# Mutations in a minibinder against a Rikenellaceae nitroreductase family protein

The target was a nitroreductase family protein from Rikenellaceae.

Target sequence: MEFKDVMKKRRSTRRYTGQPVEKEKLIRAMELVLRAPSSKNTRSTRLMAVTDLKRAQKLGKLRDYGSSLLEEAGAAIIILGDEEASPMWQTNATIMASYLQLALVDEGLASCWVHVGDYRTLQDDSNSQRSEDYVKELFPEIPANYRVWSVIGVGYADYTPKPLPEYEGPERIIFIE

Starting minibinder sequence: SSEKYLEFKALFERIYAKSKEERAEIRRQHATSLDRQIRANVAAGKIDPDEQTALYGYMDLAFA

The two are predicted to dock like this:
């Protein structure tokens, strides 16, 4: 697929057919982005693919709204960060996950970012569990020293997105000439 | 834009106009139910998935 078509095709997809994602497609996409240079070459980001749909679907409750798409996705990829490897671990994880979403489009997959960060399962309840701790309880395979930055829902889209609106710019592009 | 999308957008705009304390209380009591209502309207075809994504943007602002 041409790069410009990948950029245009990537959408935050919240409706999936429920078809399981092929492991080989996930491997190709993840290996492609893990070979890319990281900031200062620190390798602070780890990708954890979840193809066990029962376990992946439980991630849908990680916050009070916006995470339910995970209950219908065909896989999930948990984006982990090693704080000890880089003070830029959040930035590195964000860059990696952004490239991952493009690589998934190139495999014919749809995806959506679900943020974890400092969220809680009920955000304005200080007694509710941190979303990160909720994820770690579901996946004890996550090493204790890793942070959970986001979860990427992955699957086959159950709708055709409307065409993107025409760009009304260039108000967001500034030149110093 | 669909009628239901505009109704939810207006609701979140009204919530955004309230104090931080009021918005936090509304989120605590209603965010899960509002999300369920949005998802039900998407399933019924009254809100399309692109409108759903936009509504979550307004919801994020209202409950910031």
């Amino acid at each position: 697929m041409e790069f410009k078509d990948v950029m245009k095709k990537r959408r935050s997809t919240r409706r999936y057919t429920g078809q399981p994602v092929e492991k080989e497609k996930l491997i190709r996409a993840m290996e492609l982005v893990l070979r890319a240079p990281s900031s200062k070459n620190t390798r602070s980001t780890r990708l954890m693919a979840v193809t066990d749909l029962k376990r992946a679907q439980k991630l849908g409750k990680l916050r009070d709204y916006g995470s339910s798409l995970l209950e219908e996705a065909g896989a999930a990829i948990i984006i982990l960060g090693d704080e000890e490897a880089s003070p830029m671990w959040q930035t590195n994880a964000t860059i990696m996950a952004s490239y991952l979403q493009l690589a998934l489009v190139d495999e014919g997959l749809a995806s959506c970012w679900v943020h974890v960060g400092d969220y809680r399962t009920l955000q304005d309840d200080s007694n509710s569990q941190r979303s990160e701790d909720y994820v770690k309880e579901l996946f004890p395979e996550i090493p204790a020293n890793y942070r959970v930055w986001s979860v990427i829902g992955v699957g086959y889209a159950d709708y055709t997105p409307k065409p993107l609106p025409e760009y009304e710019g260039p108000e967001r592009i500034i030149f110093i000439e | 834009s669909s009628e239901k999308y505009l109704e939810f957008k207006a609701l979140f705009e009204r919530i955004y106009a309230k104090s931080k304390e009021e918005r936090a209380e509304i989120r605590r009591q209603h965010a899960t139910s509002l999300d369920r209502q949005i998802r039900a309207n998407v399933a019924a075809g009254k809100i399309d998935p692109d409108e759903q994504t936009a509504l979550y943007g307004y919801m994020d602002l209202a409950f910031a």

All structures and outcomes described here were predicted by computation, and none was measured experimentally.

## M59L

In helix 3 of the binder, Met59 rested against the target's Tyr65. Its replacement by leucine was disfavored by the calculation, and the starting design was retained. Leu59 still reached Tyr65, so no lost contact explained the result, although a branched side chain may have fitted the ring less well than flexible methionine.

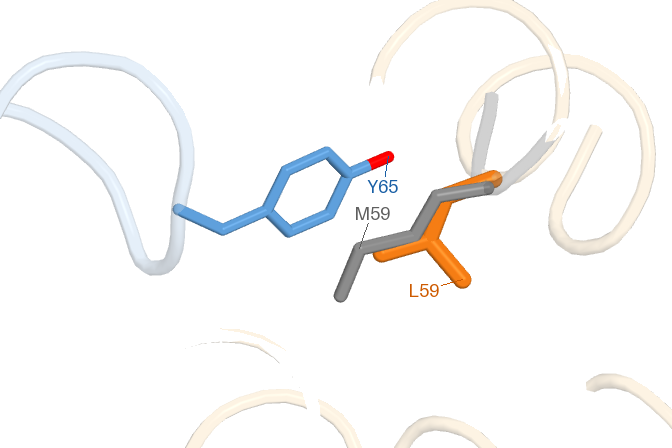
M59L beside the target's Tyr65, with the old side chain in gray, the new one in orange and the target in blue. Dashes in these pictures mark polar contacts in a single prediction; the text follows the consensus of the predictions, so the two can differ.

## D50S and Q52G

This mutant altered two residues of helix 3. Asp50 had formed a salt bridge with the target's Arg11 and a hydrogen bond to the backbone of its Lys162, while Gln52 had leaned on its Arg14. The mutant was expected to be a much weaker binder than the starting design and could not be placed reliably on the target. Loss of the acid or a helix loosened by glycine could have been responsible, but the effects were not separated.

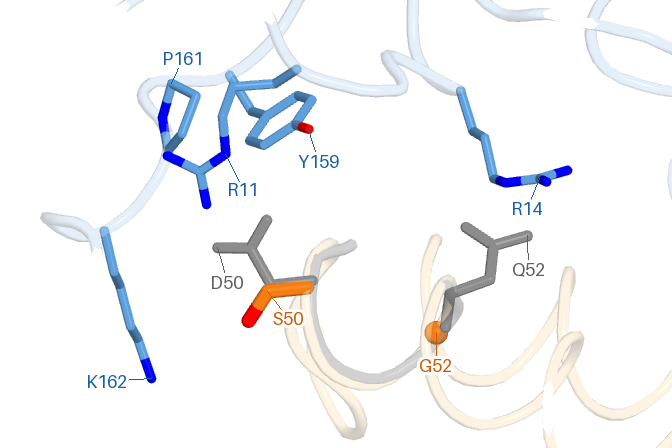
D50S and Q52G laid onto the earlier pose, near the target's Arg11, Arg14 and Lys162.

## P49K

Pro49, at the start of binder helix 3, lay against the target's Tyr159 and was changed to lysine. The calculation strongly disfavored this mutant and yielded no dependable binding mode. The added positive charge was probably repelled by the target's nearby Arg14 and Arg15.

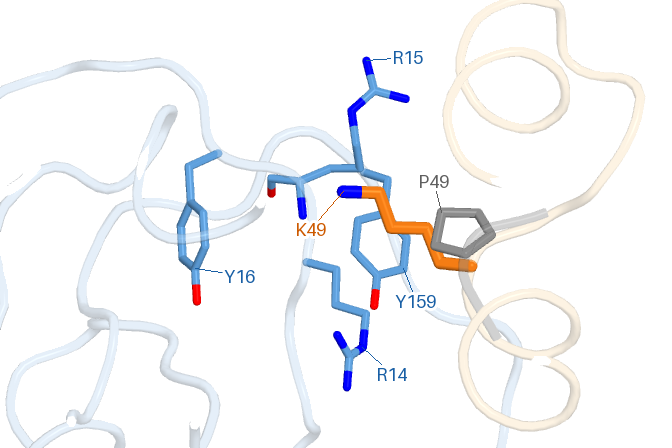
P49K superimposed on the earlier pose, with the target's Arg14, Arg15 and Tyr159.

## D60S

Serine replaced Asp60 in helix 3, which had touched the target's Tyr65 and hydrogen-bonded to it through both backbone and side chain. Much weaker binding was expected than for the starting design, and the binder's position became uncertain. Serine presumably lacked the reach and charge that suited a carboxylate to this site.

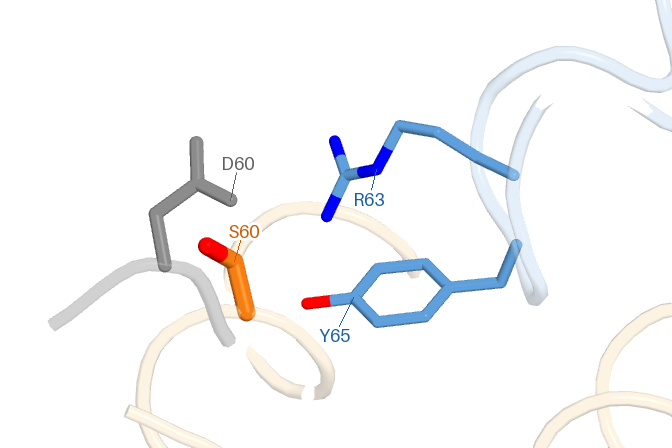
D60S with the target's Arg63 and Tyr65.

## T53F

Thr53 in helix 3, which only grazed the target's Ser12 and Arg14, was mutated to phenylalanine. This was heavily disfavored by the calculation, and no well-defined complex emerged. A bulky, nonpolar ring was probably hard to accommodate against this polar target loop.

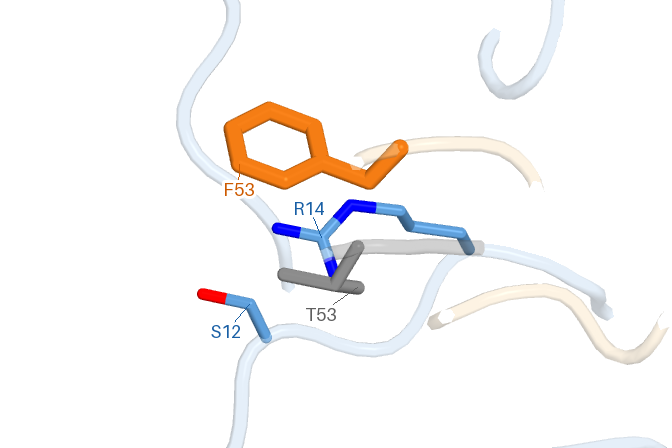
T53F next to the target's Ser12 and Arg14.

## D35T

In binder helix 2, Asp35 sat against the target's Tyr65 and was exchanged for threonine. The mutant was expected to be a far weaker binder, so the starting design remained the best so far. No trustworthy arrangement of the chains was obtained. The shape and hydrogen-bonding ability of aspartate may have been needed beside the loop carrying Tyr65.

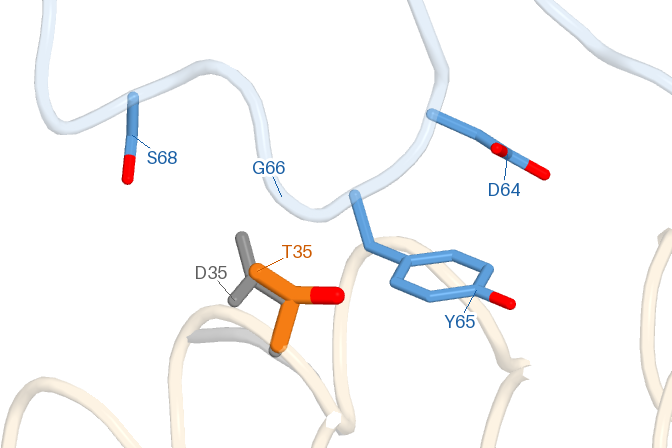
D35T laid onto the earlier pose, beside the target's Asp64, Tyr65, Gly66 and Ser68.

## P49E

The binder's Pro49, in contact with the target's Tyr159, was next changed to glutamate. The calculation favored this mutant, which became the best design so far. Glu49 kept the Tyr159 contact and added a salt bridge to the target's Arg15. Elsewhere, the binder's Thr32 and Asp35 gained hydrogen bonds to the target backbone at Asp64 and Gly66, respectively, while its Arg27 and Asp60 gave up some contacts. The contrast with lysine suggested that the sign of the charge mattered more than removal of the proline.

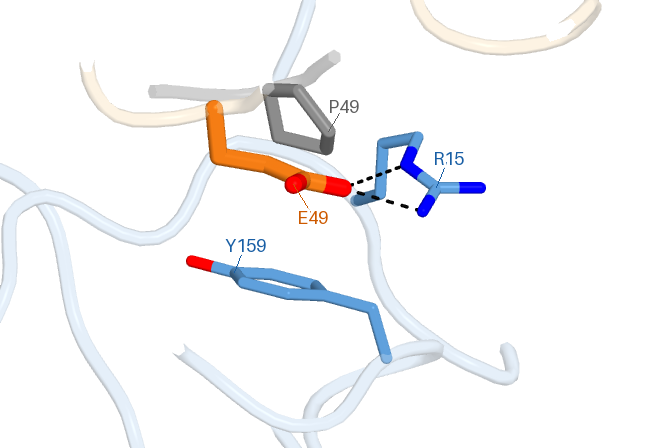
P49E with the target's Arg15 and Tyr159.

## E49M and F63Y

In helix 3 of the P49E design, methionine replaced Glu49, the partner of the target's Arg15 and Tyr159, and tyrosine replaced Phe63, which touched the target's Tyr65. The pair was expected to weaken binding and was not kept. Met49 lay along target residues Thr13 to Arg15 and Tyr159, and Tyr63 still met Tyr65, but the salt bridge disappeared, as did the bond from the binder's Asp35 to the target's Gly66. Nonpolar contact may have been a poor substitute for charge pairing, although F63Y could also have contributed.

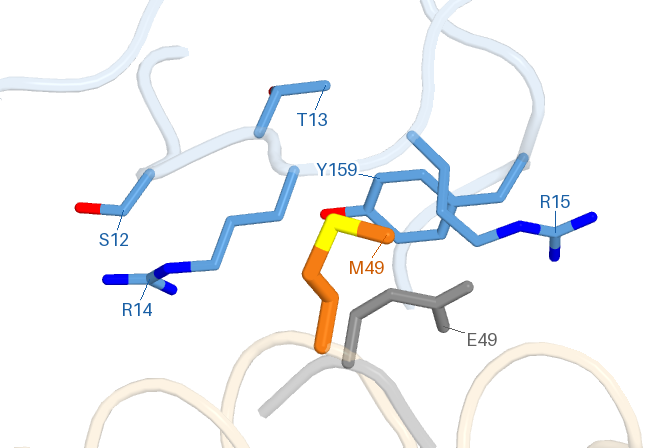
E49M among the target's Thr13, Arg14, Arg15 and Tyr159.

## Y16H

Tyr16, in binder helix 1, had no persistent contact with the target and was mutated to histidine. The calculation was essentially indifferent, and the P49E design was retained. His16 also stayed clear of the target, which probably explained the tolerance, even though the binder's Val42 lost contact with the target's Arg15.

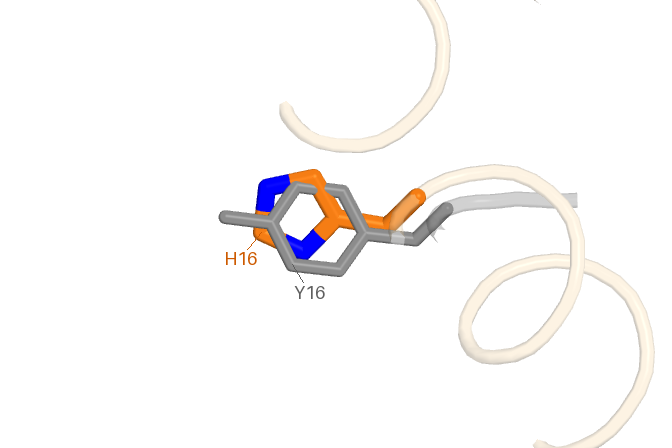
Y16H, with no target residue close enough to be drawn.

## D50H

In the best design so far, Asp50 of helix 3 only brushed the target's Arg11 and Lys162. Histidine in its place was strongly disfavored by the calculation, leaving the binding mode unresolved. Such marginal contacts hardly explained the loss, but a negative charge may have been useful near these basic residues even without a steady salt bridge.

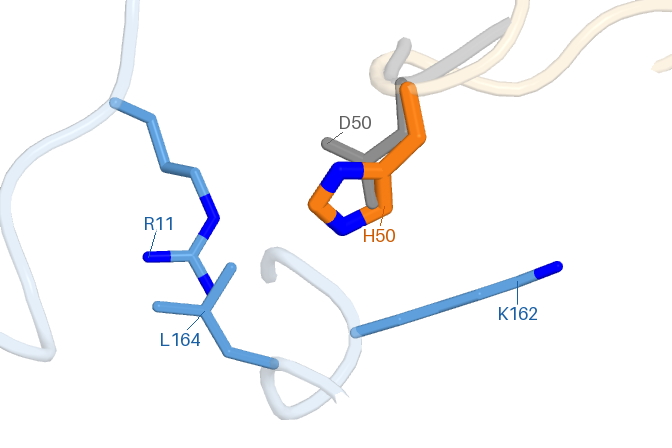
D50H overlaid on the earlier pose, with the target's Arg11, Lys162 and Leu164.

## Q52A and T53D

Two neighbors in helix 3 were mutated together: Gln52, which lay against the target's Arg14, and Thr53, which by now hydrogen-bonded to it. The mutant was expected to be a stronger binder than the P49E design, and both mutations were carried forward.

Ala52 scarcely reached Arg14, whereas Asp53 formed a salt bridge with it and a hydrogen bond to the target's Ser12. The binder's Arg28 also paired with the target's Asp124, and its Ala31 met the target's Tyr65. Against this, the binder's Val42 and Asp48 lost their respective contacts with the target's Arg15 and Lys162, and its Arg39 approached the like-charged Arg15. The new acid was a plausible source of the gain, but neither mutation was tested alone.

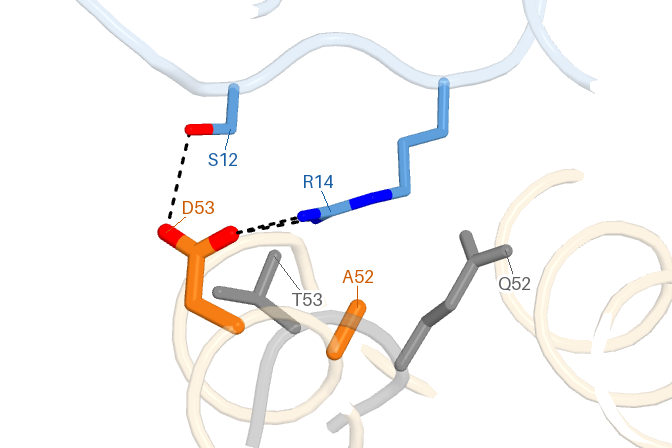
Q52A and T53D with the target's Ser12 and Arg14.

## Q29K

Lysine was substituted for Gln29, a helix 2 residue that made no lasting contact with the target. The mutant was favored by the calculation and became the best design so far. Lys29 found no steady partner either, and the salt bridge between the binder's Arg28 and the target's Asp124 was lost. The contacts therefore did not explain the improvement.

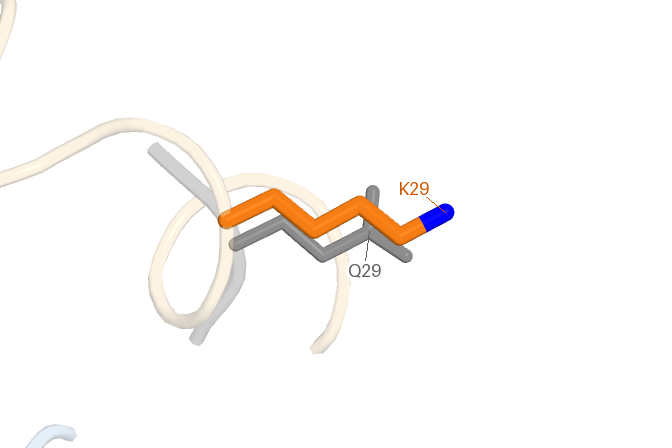
Q29K, with no target residue near enough to appear.

## D60Y

Asp60 of helix 3, now salt-bridged to the target's Arg63 and hydrogen-bonded to its Tyr65, was changed to tyrosine. A much weaker binder was expected, and the mutation was discarded. Tyr60 made neither interaction and lay against the target's Tyr119 instead. Since small serine and large tyrosine both fared poorly, the carboxylate itself was probably what mattered.

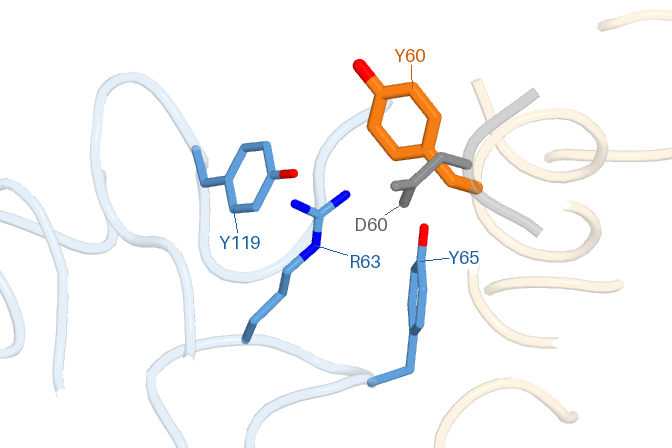
D60Y with the target's Arg63, Tyr65 and Tyr119.

## D35W

Tryptophan replaced Asp35 of helix 2, which touched the target's Tyr65 and hydrogen-bonded to its Ser68 and the backbone of its Gly66. The calculation disfavored this by a wide margin and gave no reliable placement of the binder. Together with D35T, this suggested that the loop required a compact carboxylate to accept its hydrogen bonds, a role that neither a hydroxyl nor a large indole could fill.

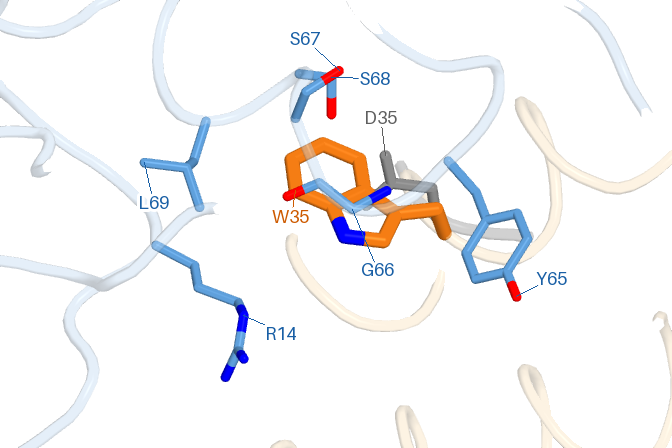
D35W laid onto the earlier pose, near the target's Arg14 and Tyr65 through Leu69.

## A31G

Ala31 in helix 2 rested on the target's Tyr65 and was reduced to glycine. The mutant was expected to bind far more weakly than the best design so far. Gly31 made only glancing contact with the target's Asp64 and Tyr65. Salt bridges also rearranged, as the target's Arg11 passed from the binder's Glu49 to Asp50, and the binder's Asp48 regained the target's Lys162. The alanine methyl group probably supported the Tyr65 ring, and glycine may also have destabilized the helix.

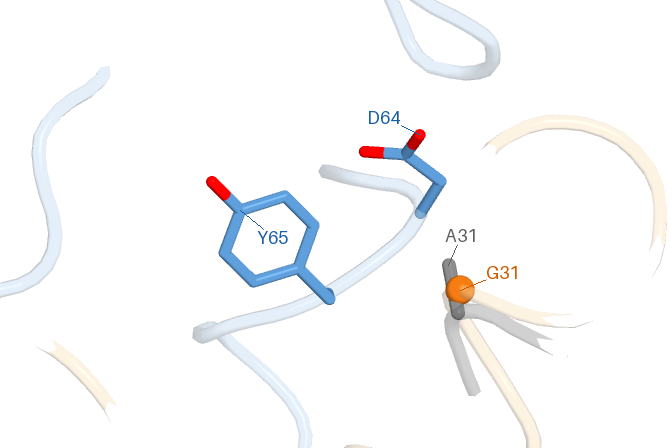
A31G beside the target's Asp64 and Tyr65.

## M59N

Met59 of helix 3, still against the target's Tyr65, was mutated to asparagine. This was strongly disfavored by the calculation and was not kept. The binder shifted on the target, leaving Asn59 only faintly in touch with the target's Arg14. The binder's Phe12 met Tyr65, and its Lys20 and Arg23 met the target's Asp124, while its Ala31 left Tyr65 and its Asp53 lost the hydrogen bond to the target's Ser12. Taken with the milder penalty for leucine, this implied a preference for a long, flexible, nonpolar side chain.

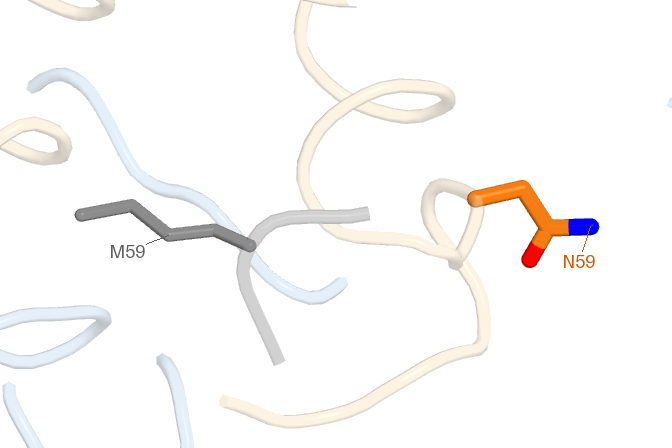
M59N with the earlier binder laid onto the new pose and no target residue close enough to be drawn.

## The final design and the preferences of the target

The best design overall carried Q29K, P49E, Q52A and T53D, and was expected to be a much stronger binder than the starting design. Its interface was predicted with confidence.

Final sequence: SSEKYLEFKALFERIYAKSKEERAEIRRKHATSLDRQIRANVAAGKIDEDEADALYGYMDLAFA

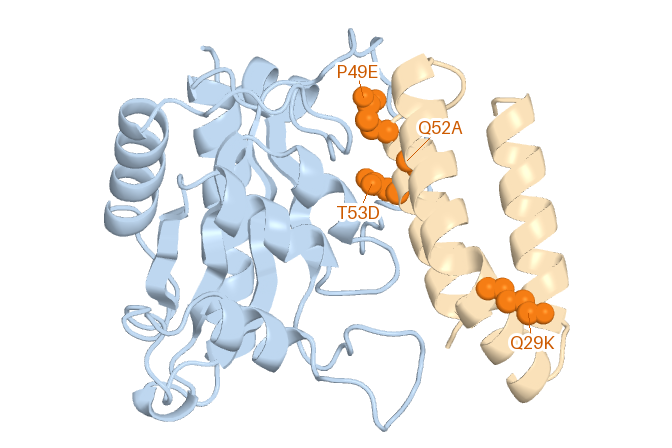
The whole final complex, with the target in pale blue, the binder in pale orange and the side chains that differ from the start as orange spheres.

The predictions favored a binder whose helices 2 and 3 engaged two regions of the target. The first was the basic patch of Arg11, Arg14 and Arg15, which suited acids at binder positions 49, 50 and 53. In the final model, Glu49 paired with Arg11 rather than Arg15 and hydrogen-bonded to the target's Tyr159, while Asp53 engaged the target's Ser12 and Arg14. Asp50 appeared worth keeping, although its final contact was with the target's Leu164.

The second region was the loop around Tyr65, whose ring was surrounded by binder residues including Ala31, Met59 and Phe63. Here the predictions favored alanine over glycine at position 31, methionine at 59, and aspartate at both 35 and 60 to make polar contacts. The binder's Arg27, Arg36 and Arg39 added salt bridges to the target's Asp64, Glu71 and Glu72, respectively, but were never mutated. Lysine was preferred at binder position 29 for no evident structural reason.

The calculations argued against a positive charge at binder position 49, an aromatic ring at 35, 50, 53 or 60, small neutral substitutes for Asp35 or Asp60, and any trimming of Ala31 or Met59 beside the target's Tyr65.